How can a small helical protein grip a surface where greasy side chains lie among charges, hydroxyls and exposed backbone groups? It has to cover the nonpolar parts while giving the polar ones partners to replace the water they lose. That is the problem posed by the strands and loops of this site on an orphan protein from Shewanella.

The target sequence, which may be one domain of the protein: MRFQVQFTLAIRSFDRKRAAFLSKKLTLPFVPFVGLQLVEPSGNSEPVISVAWSDETQTFHCHIDAIQAQMPQGCELDLDYLIESARENGWEGAAKIYDLAA

The starting design, a 92-residue minibinder: GDFLLTKAEVKEIVEAFKEKLEERIKASGGKSGVSEFLEDKAEDVEVILEQIEDDEEVSEDEVIAILMSAGAAPLAYILREIKRIKEERAAQ

Modelled complex:
Amino acid sequence: MRFQVQFTLAIRSFDRKRAAFLSKKLTLPFVPFVGLQLVEPSGNSEPVISVAWSDETQTFHCHIDAIQAQMPQGCELDLDYLIESARENGWEGAAKIYDLAA
Amino acid sequence: GDFLLTKAEVKEIVEAFKEKLEERIKASGGKSGVSEFLEDKAEDVEVILEQIEDDEEVSEDEVIAILMSAGAAPLAYILREIKRIKEERAAQ
Repeated sequence: MRFQVQFTLAIRSFDRKRAAFLSKKLTLPFVPFVGLQLVEPSGNSEPVISVAWSDETQTFHCHIDAIQAQMPQGCELDLDYLIESARENGWEGAAKIYDLAA
Repeated sequence: GDFLLTKAEVKEIVEAFKEKLEERIKASGGKSGVSEFLEDKAEDVEVILEQIEDDEEVSEDEVIAILMSAGAAPLAYILREIKRIKEERAAQ
């Protein structure tokens, strides 16, 4: 049995003042659940924190919230790098980085 | 299918989202932890909306991601608003 799933991802800076939002659509052979982790080549994968079913679209919607550690100077991983890494893993979106502390 | 939404259309979706959150706050009986959480998420969404330029378009999937980050519970309502917008454009 195959299940249509849209994963949504918020990538947040360590101070949580900036965020980008992405989406990835997968078909799973099982019903997704809170705590599910997508293991991706880029390493870290935060767990699914919410699951919703849309009867209208016949799709599960799963949300993942990723807080990125601020790296020491010279080893910095910034949001642009993390967004590009997510895109390499099939995530789409992040047309803009939003300021949440404005 | 990445359907693009205008700022005005995103605002309509955000208003529907906020209306549903207000219903959940009432249903919670005003429990301070739940109310505060939901109000903080509504504020985050408003701050994001203010940063969308008047001539900018945002994909429906990115809007869904923003609103899922704020609270998954109103998803059915959000998707219904997106469907309504799609139907209105198709009826041109």

Every structure and outcome here is computed, with no laboratory measurement behind it. Each variant is made from the best binder so far, the incumbent, and compared with it.

What happens with Val47→Ala in the binder's helix 2 and Ile66→Met in helix 3?

Result: The pair is predicted to be neutral, so the starting design stays. Ala47 gives up valine's packing against the target's Leu100, while Met66 covers target Phe21 and Tyr98 as isoleucine does. A new hydrogen bond from binder Asp44 to the backbone of target Ala101 may offset the loss.

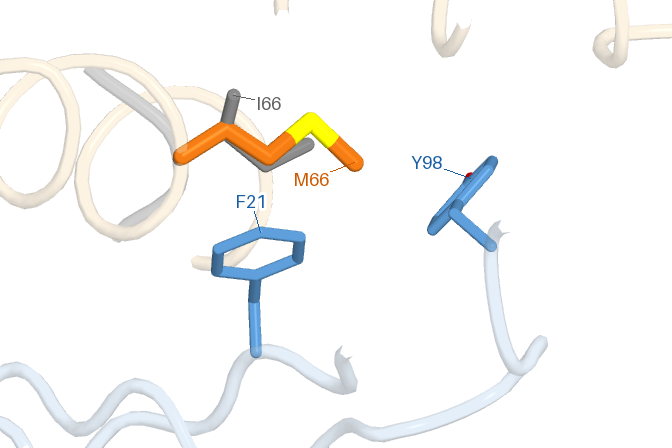
Ile66→Met beside Phe21 and Tyr98, with the old side chain gray, the new one orange and target residues blue. These views use one predicted model apiece and draw its polar contacts as dashes; a bond that most other predictions lack is treated as absent in the text.

How does the binder fare with Gln51→Asn, Glu62→Ile and Met68→Gly?

Result: This variant is predicted to diminish binding sharply and is dropped. Asn51 keeps glutamine's contacts, but Ile62 trades a hydrogen bond to the backbone of target Ala95 for nonpolar contacts. Gly68 loses methionine's packing against target Thr8, His61 and His63, and glycine may also loosen the helix. No single change can be blamed.

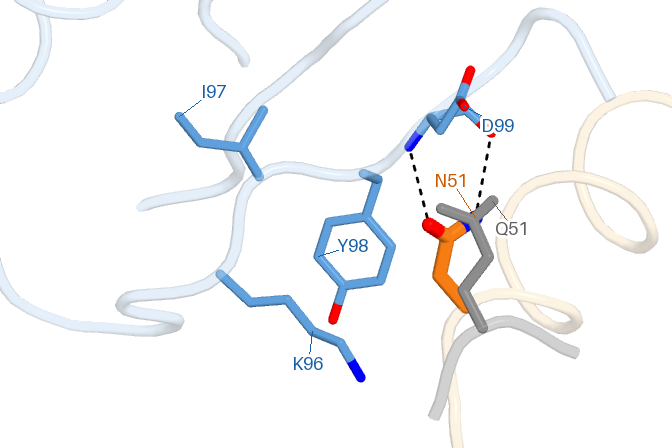
Gln51→Asn beside target residues Lys96 to Asp99.

What about Ala65→Gln with Ala72→Tyr?

Result: They are predicted to destabilize the complex greatly. Tyr72 finds no lasting partner. Gln65 keeps alanine's contacts with target Thr8 and Phe21 and bonds to the backbone of target Leu22, but binder Asp61 loses its salt bridge to target Lys25. Extra bulk at position 65 may shift a closely seated helix.

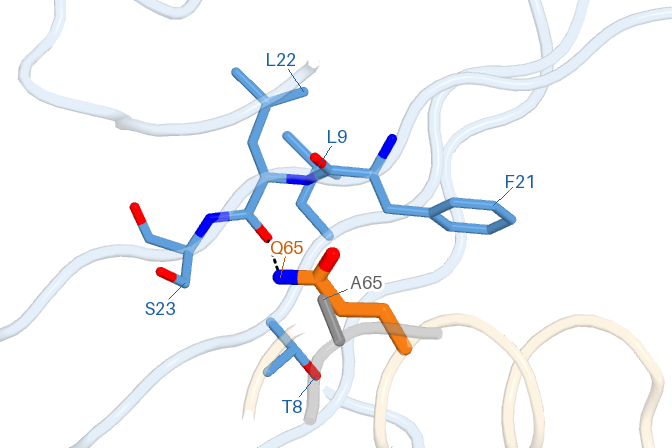
Ala65→Gln near target Thr8, Phe21 and Leu22.

What follows from Val47→Ile and Ala72→Leu?

Result: The predicted effect is neutral, and neither change is kept. Ile47 rests on target Leu100 just as valine does, and Leu72 makes no consistent contact, so the added carbon seems to bury little.

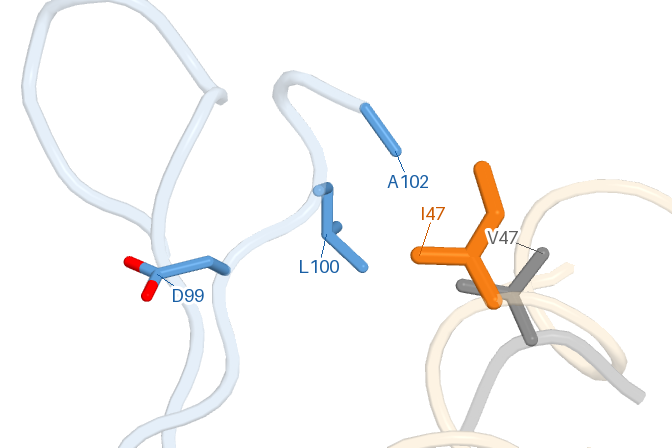
Val47→Ile near target Asp99 and Leu100.

How do Gln51→Glu, Ile64→Val and Arg80→Leu act together?

Result: They are predicted to impair binding severely. Glu51 loses glutamine's hydrogen bond to the backbone of target Asp99 and places a negative charge beside that acidic residue, a plausible penalty. Binder positions 64 and 80 at most graze the target, though they could matter to the fold.

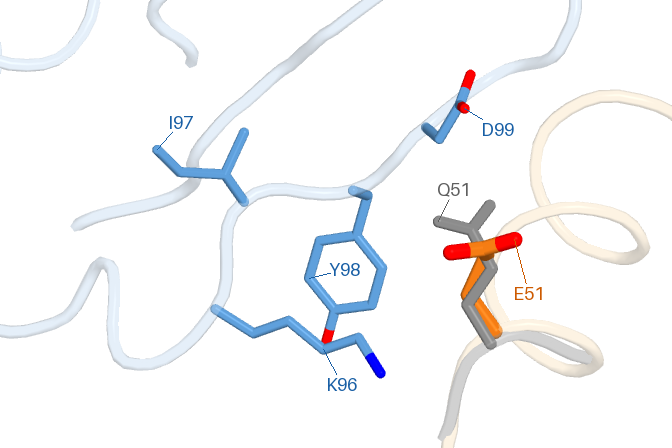
Gln51→Glu beside target Lys96, Tyr98 and Asp99.

What if Val47→Ile comes with Ile66→Val?

Result: This combination is predicted to be deleterious. Val66 still reaches target Phe21 but no longer Tyr98, and Ile47 now only brushes target Leu100. Since Ile47 also appears in a neutral variant, the shorter side chain at 66 is the likelier cause.

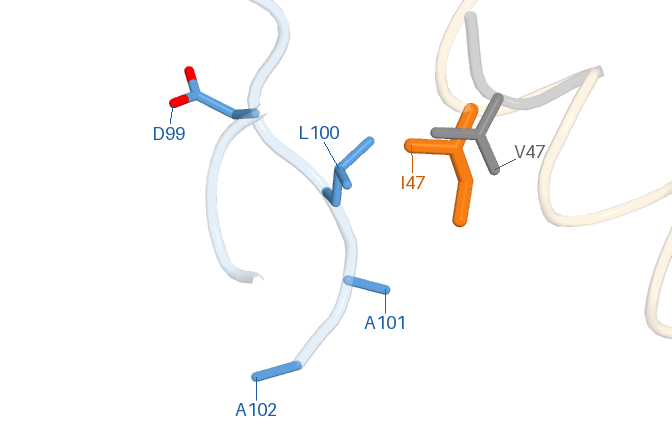
Val47→Ile alongside target residues Asp99 to Ala102.

Where do Gln51→Tyr and Glu53→Leu lead?

Result: A large loss of binding is predicted. Tyr51 preserves glutamine's contacts with target Lys96, Tyr98 and Asp99, and binder position 53 skims that lysine before and after. The contacts do not explain this outcome.

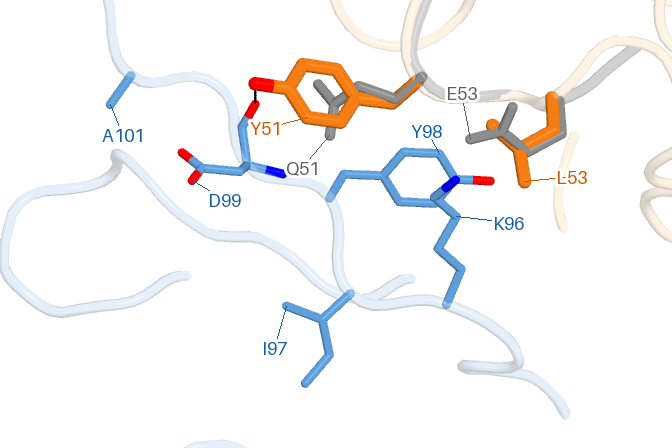
Gln51→Tyr and Glu53→Leu near target Lys96, Tyr98 and Asp99.

What comes of Ile48→Gly, Glu62→Asp and Leu79→Arg?

Result: The trio is predicted to be strongly deleterious. The variant cannot be placed reliably on the target, so its contacts are unknown. In the incumbent, Ile48 nestles against target Phe21, Tyr98 and Leu100, Glu62 bonds to the backbone of target Ala95, and Leu79 meets target His61. All three interactions may suffer.

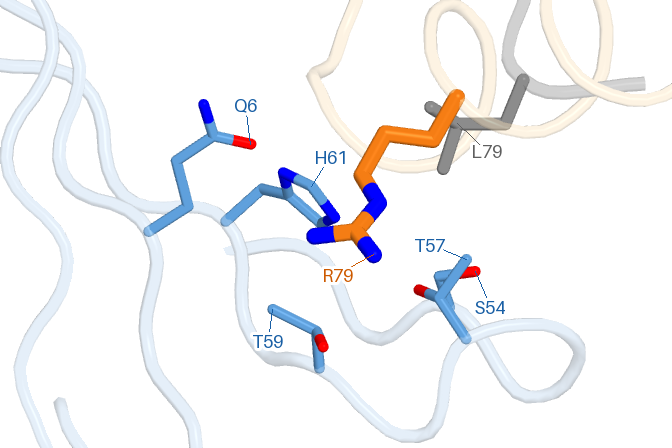
Leu79→Arg, overlaid on the incumbent's pose, near target Gln6, Ser54 and His61.

How does the complex respond to Asp44→Phe, Met68→Arg and Lys83→Leu?

Result: These changes are predicted to destabilize it. Phe44 gains contact with target Phe21 and Leu100, and Arg68 adds hydrogen bonds to target Ser50 and His61. Leu83 forfeits a salt bridge to target Glu56, although binder Arg80 forms one instead. New contacts alone are evidently a poor guide.

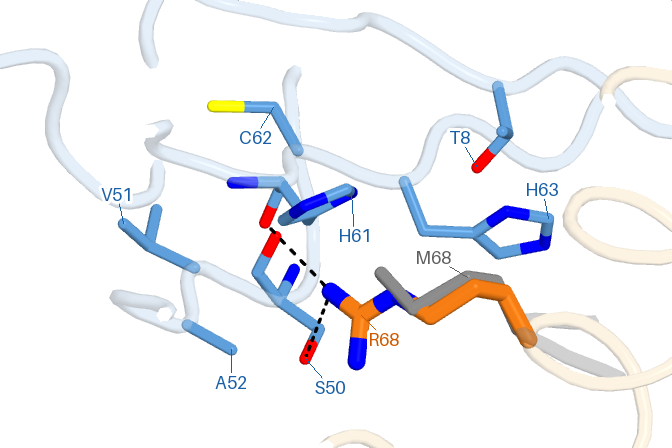
Met68→Arg among target Ser50, His61 and His63.

What do Glu62→Asp, Ala65→Glu and Leu79→Tyr do?

Result: They are predicted to diminish binding greatly, and no trustworthy arrangement of the complex emerges. One possible reason is that glutamate brings bulk and charge to the spot where binder Ala65 lies against target Thr8 and Phe21.

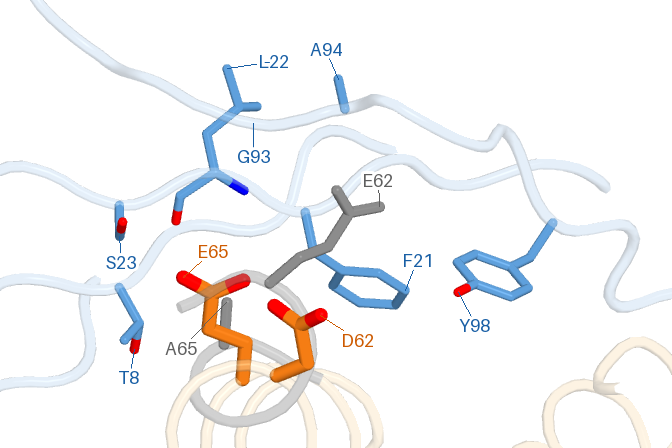
Ala65→Glu and Glu62→Asp near target Thr8, Phe21 and Tyr98.

What if Met68→Arg is paired with Asp61→Asn?

Result: The pair is predicted to impair binding. Uncharged Asn61 loses aspartate's salt bridge to target Lys25 and its hydrogen bond to target Gln6. Arg68 bonds to target Ser50 but keeps only His63 among methionine's packing partners on the target. Either change could be responsible.

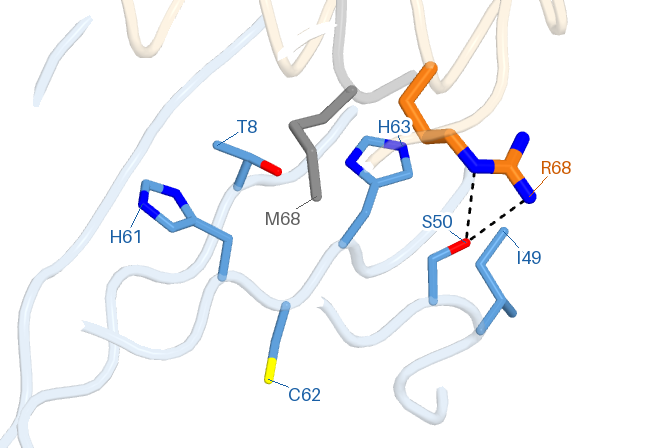
Met68→Arg near target Thr8, Ser50, His61 and His63.

How do Ile48→Leu and Gln51→Asn compare with the incumbent?

Result: The variant is predicted to be highly deleterious, leaving the starting design in place. Leu48 keeps isoleucine's partners, and Asn51 loses only its packing against target Asp99. That hardly accounts for so large an effect, so exact side-chain shape may matter here.

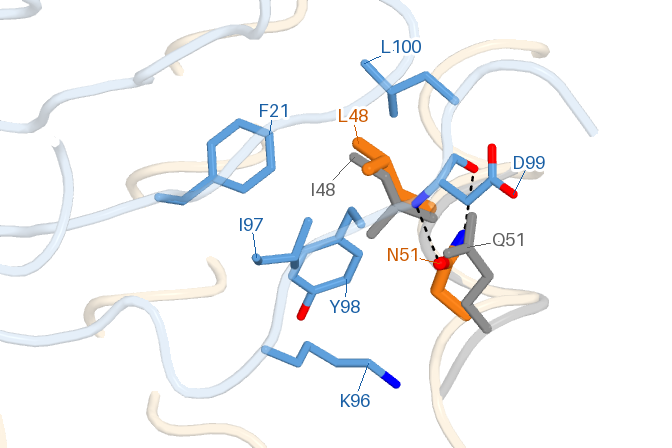
Gln51→Asn and Ile48→Leu beside target Phe21, Tyr98, Asp99 and Leu100.

What is the effect of Glu43→Ala with Ala70→Tyr?

Result: This variant is predicted to improve binding and becomes the incumbent. Neither original residue has a steady partner on the target, nor does Ala43, while Tyr70 lightly touches target Arg12, Phe21 and Leu100. Binder Ser69 gains a hydrogen bond to target His63. The ring may extend the interface, and alanine may steady helix 2, but their contributions cannot be separated.

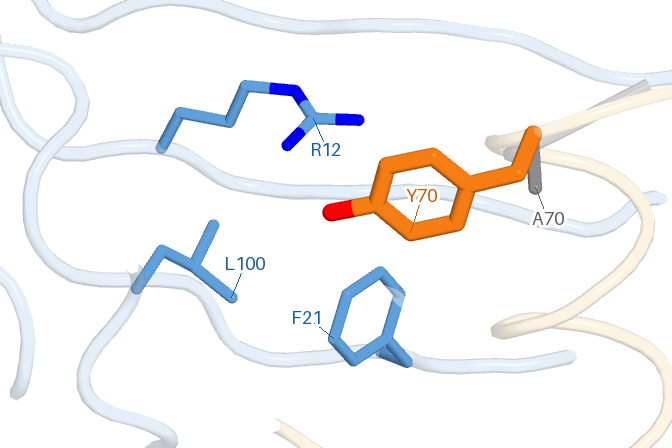
Ala70→Tyr near target Arg12, Phe21 and Leu100.

What happens on adding Ser35→Val, Val47→Ala and Met68→Tyr?

Result: Together they are predicted to boost binding, and all are carried forward. Binder position 35 stays off the interface and 47 stays at its fringe. Tyr68 retains methionine's packing against target His61 and His63, adds target Ser50 and Cys62, and hydrogen-bonds to that serine's side chain and the backbones of Ser50 and His61.

Arg68 makes similar bonds in an unfavorable variant, so a flat, uncharged ring with a polar tip may suit this patch better, though no variant isolates it. The gain comes even as binder Lys83 loses its salt bridge to target Glu56.

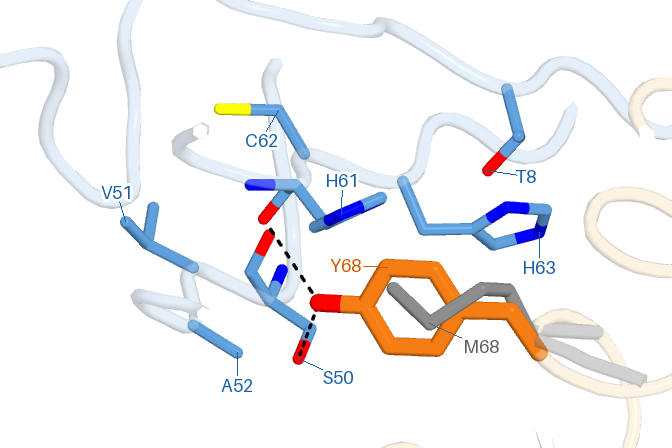
Met68→Tyr among target Ser50, His61, Cys62 and His63.

How do Asp2→Asn, Ile66→Met and Ile78→Val fare?

Result: They are predicted to be neutral and are not adopted. Binder positions 2 and 78 have no regular contact with the target. Met66 keeps target Phe21 but loses Tyr98, while binder Glu62 gains contacts with target Gly93 and Ala94, perhaps in compensation.

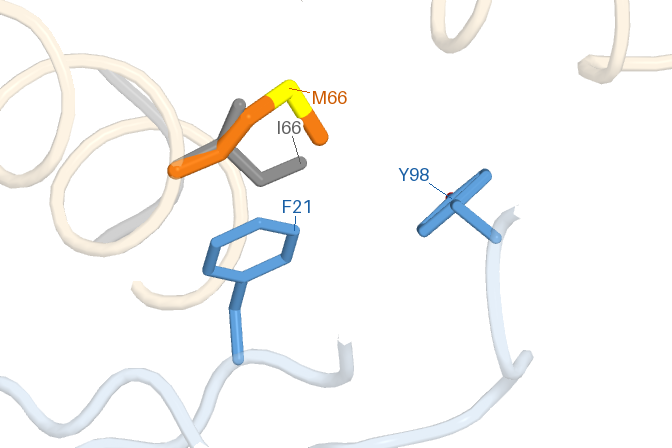
Ile66→Met beside target Phe21 and Tyr98.

What about Ala43→Tyr with Gln51→Arg?

Result: The pair is predicted to destabilize the complex severely. Tyr43 finds no stable partner. Arg51 keeps glutamine's hydrogen bonds but stops packing against target Asp99, and binder Asp44 lets go of target Leu100 and Ala101. The fit along this target loop may be disturbed.

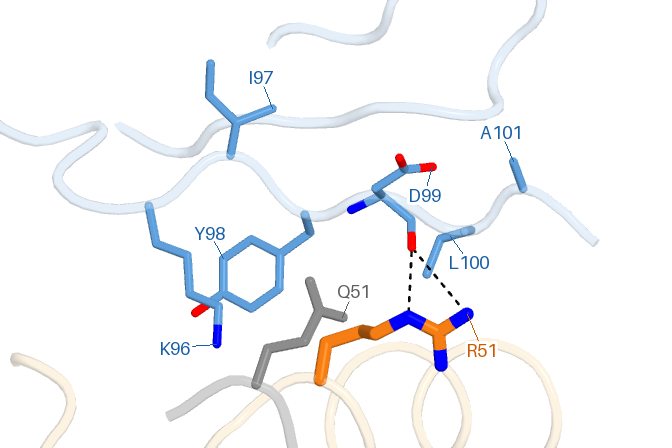
Gln51→Arg alongside target residues Lys96 to Ala101.

The best design overall carries Ser35→Val, Glu43→Ala, Val47→Ala, Met68→Tyr and Ala70→Tyr, and its interface is predicted with confidence.

Its sequence: GDFLLTKAEVKEIVEAFKEKLEERIKASGGKSGVVEFLEDKAADVEAILEQIEDDEEVSEDEVIAILYSYGAAPLAYILREIKRIKEERAAQ

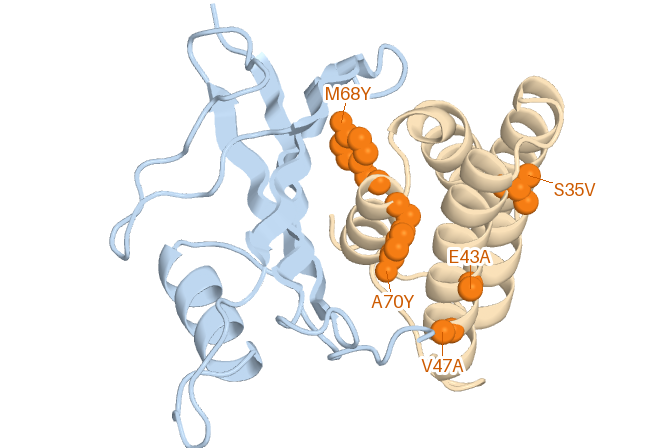
The whole final complex, with the target pale blue, the binder pale orange and side chains that differ from the start as orange spheres.

The predictions favor a binder with a closely fitted nonpolar center: Ile48 against target Phe21, Tyr98 and Leu100, isoleucine or methionine at 66, and a small Ala65 against target Thr8 and Phe21. Around it they favor matched polar groups, with Gln51 along the target's Lys96 to Asp99 loop, Asp61 facing target Gln6 and Lys25, and Glu62 reaching the backbone of target Ala95. Tyrosines appear to suit the mixed patches by packing and hydrogen-bonding at once. In the best design, Tyr68 does both at target Ser50 and His61, and Tyr70 at target Arg12.

Binder position 47 tolerates some variation, whereas every variant replacing Gln51 is predicted to bind far more weakly. The predictions also discourage glycine at 48 or 68, larger polar residues at 65, valine at 66 and arginine at 68. Each of these warnings is an inference from changes made in combination.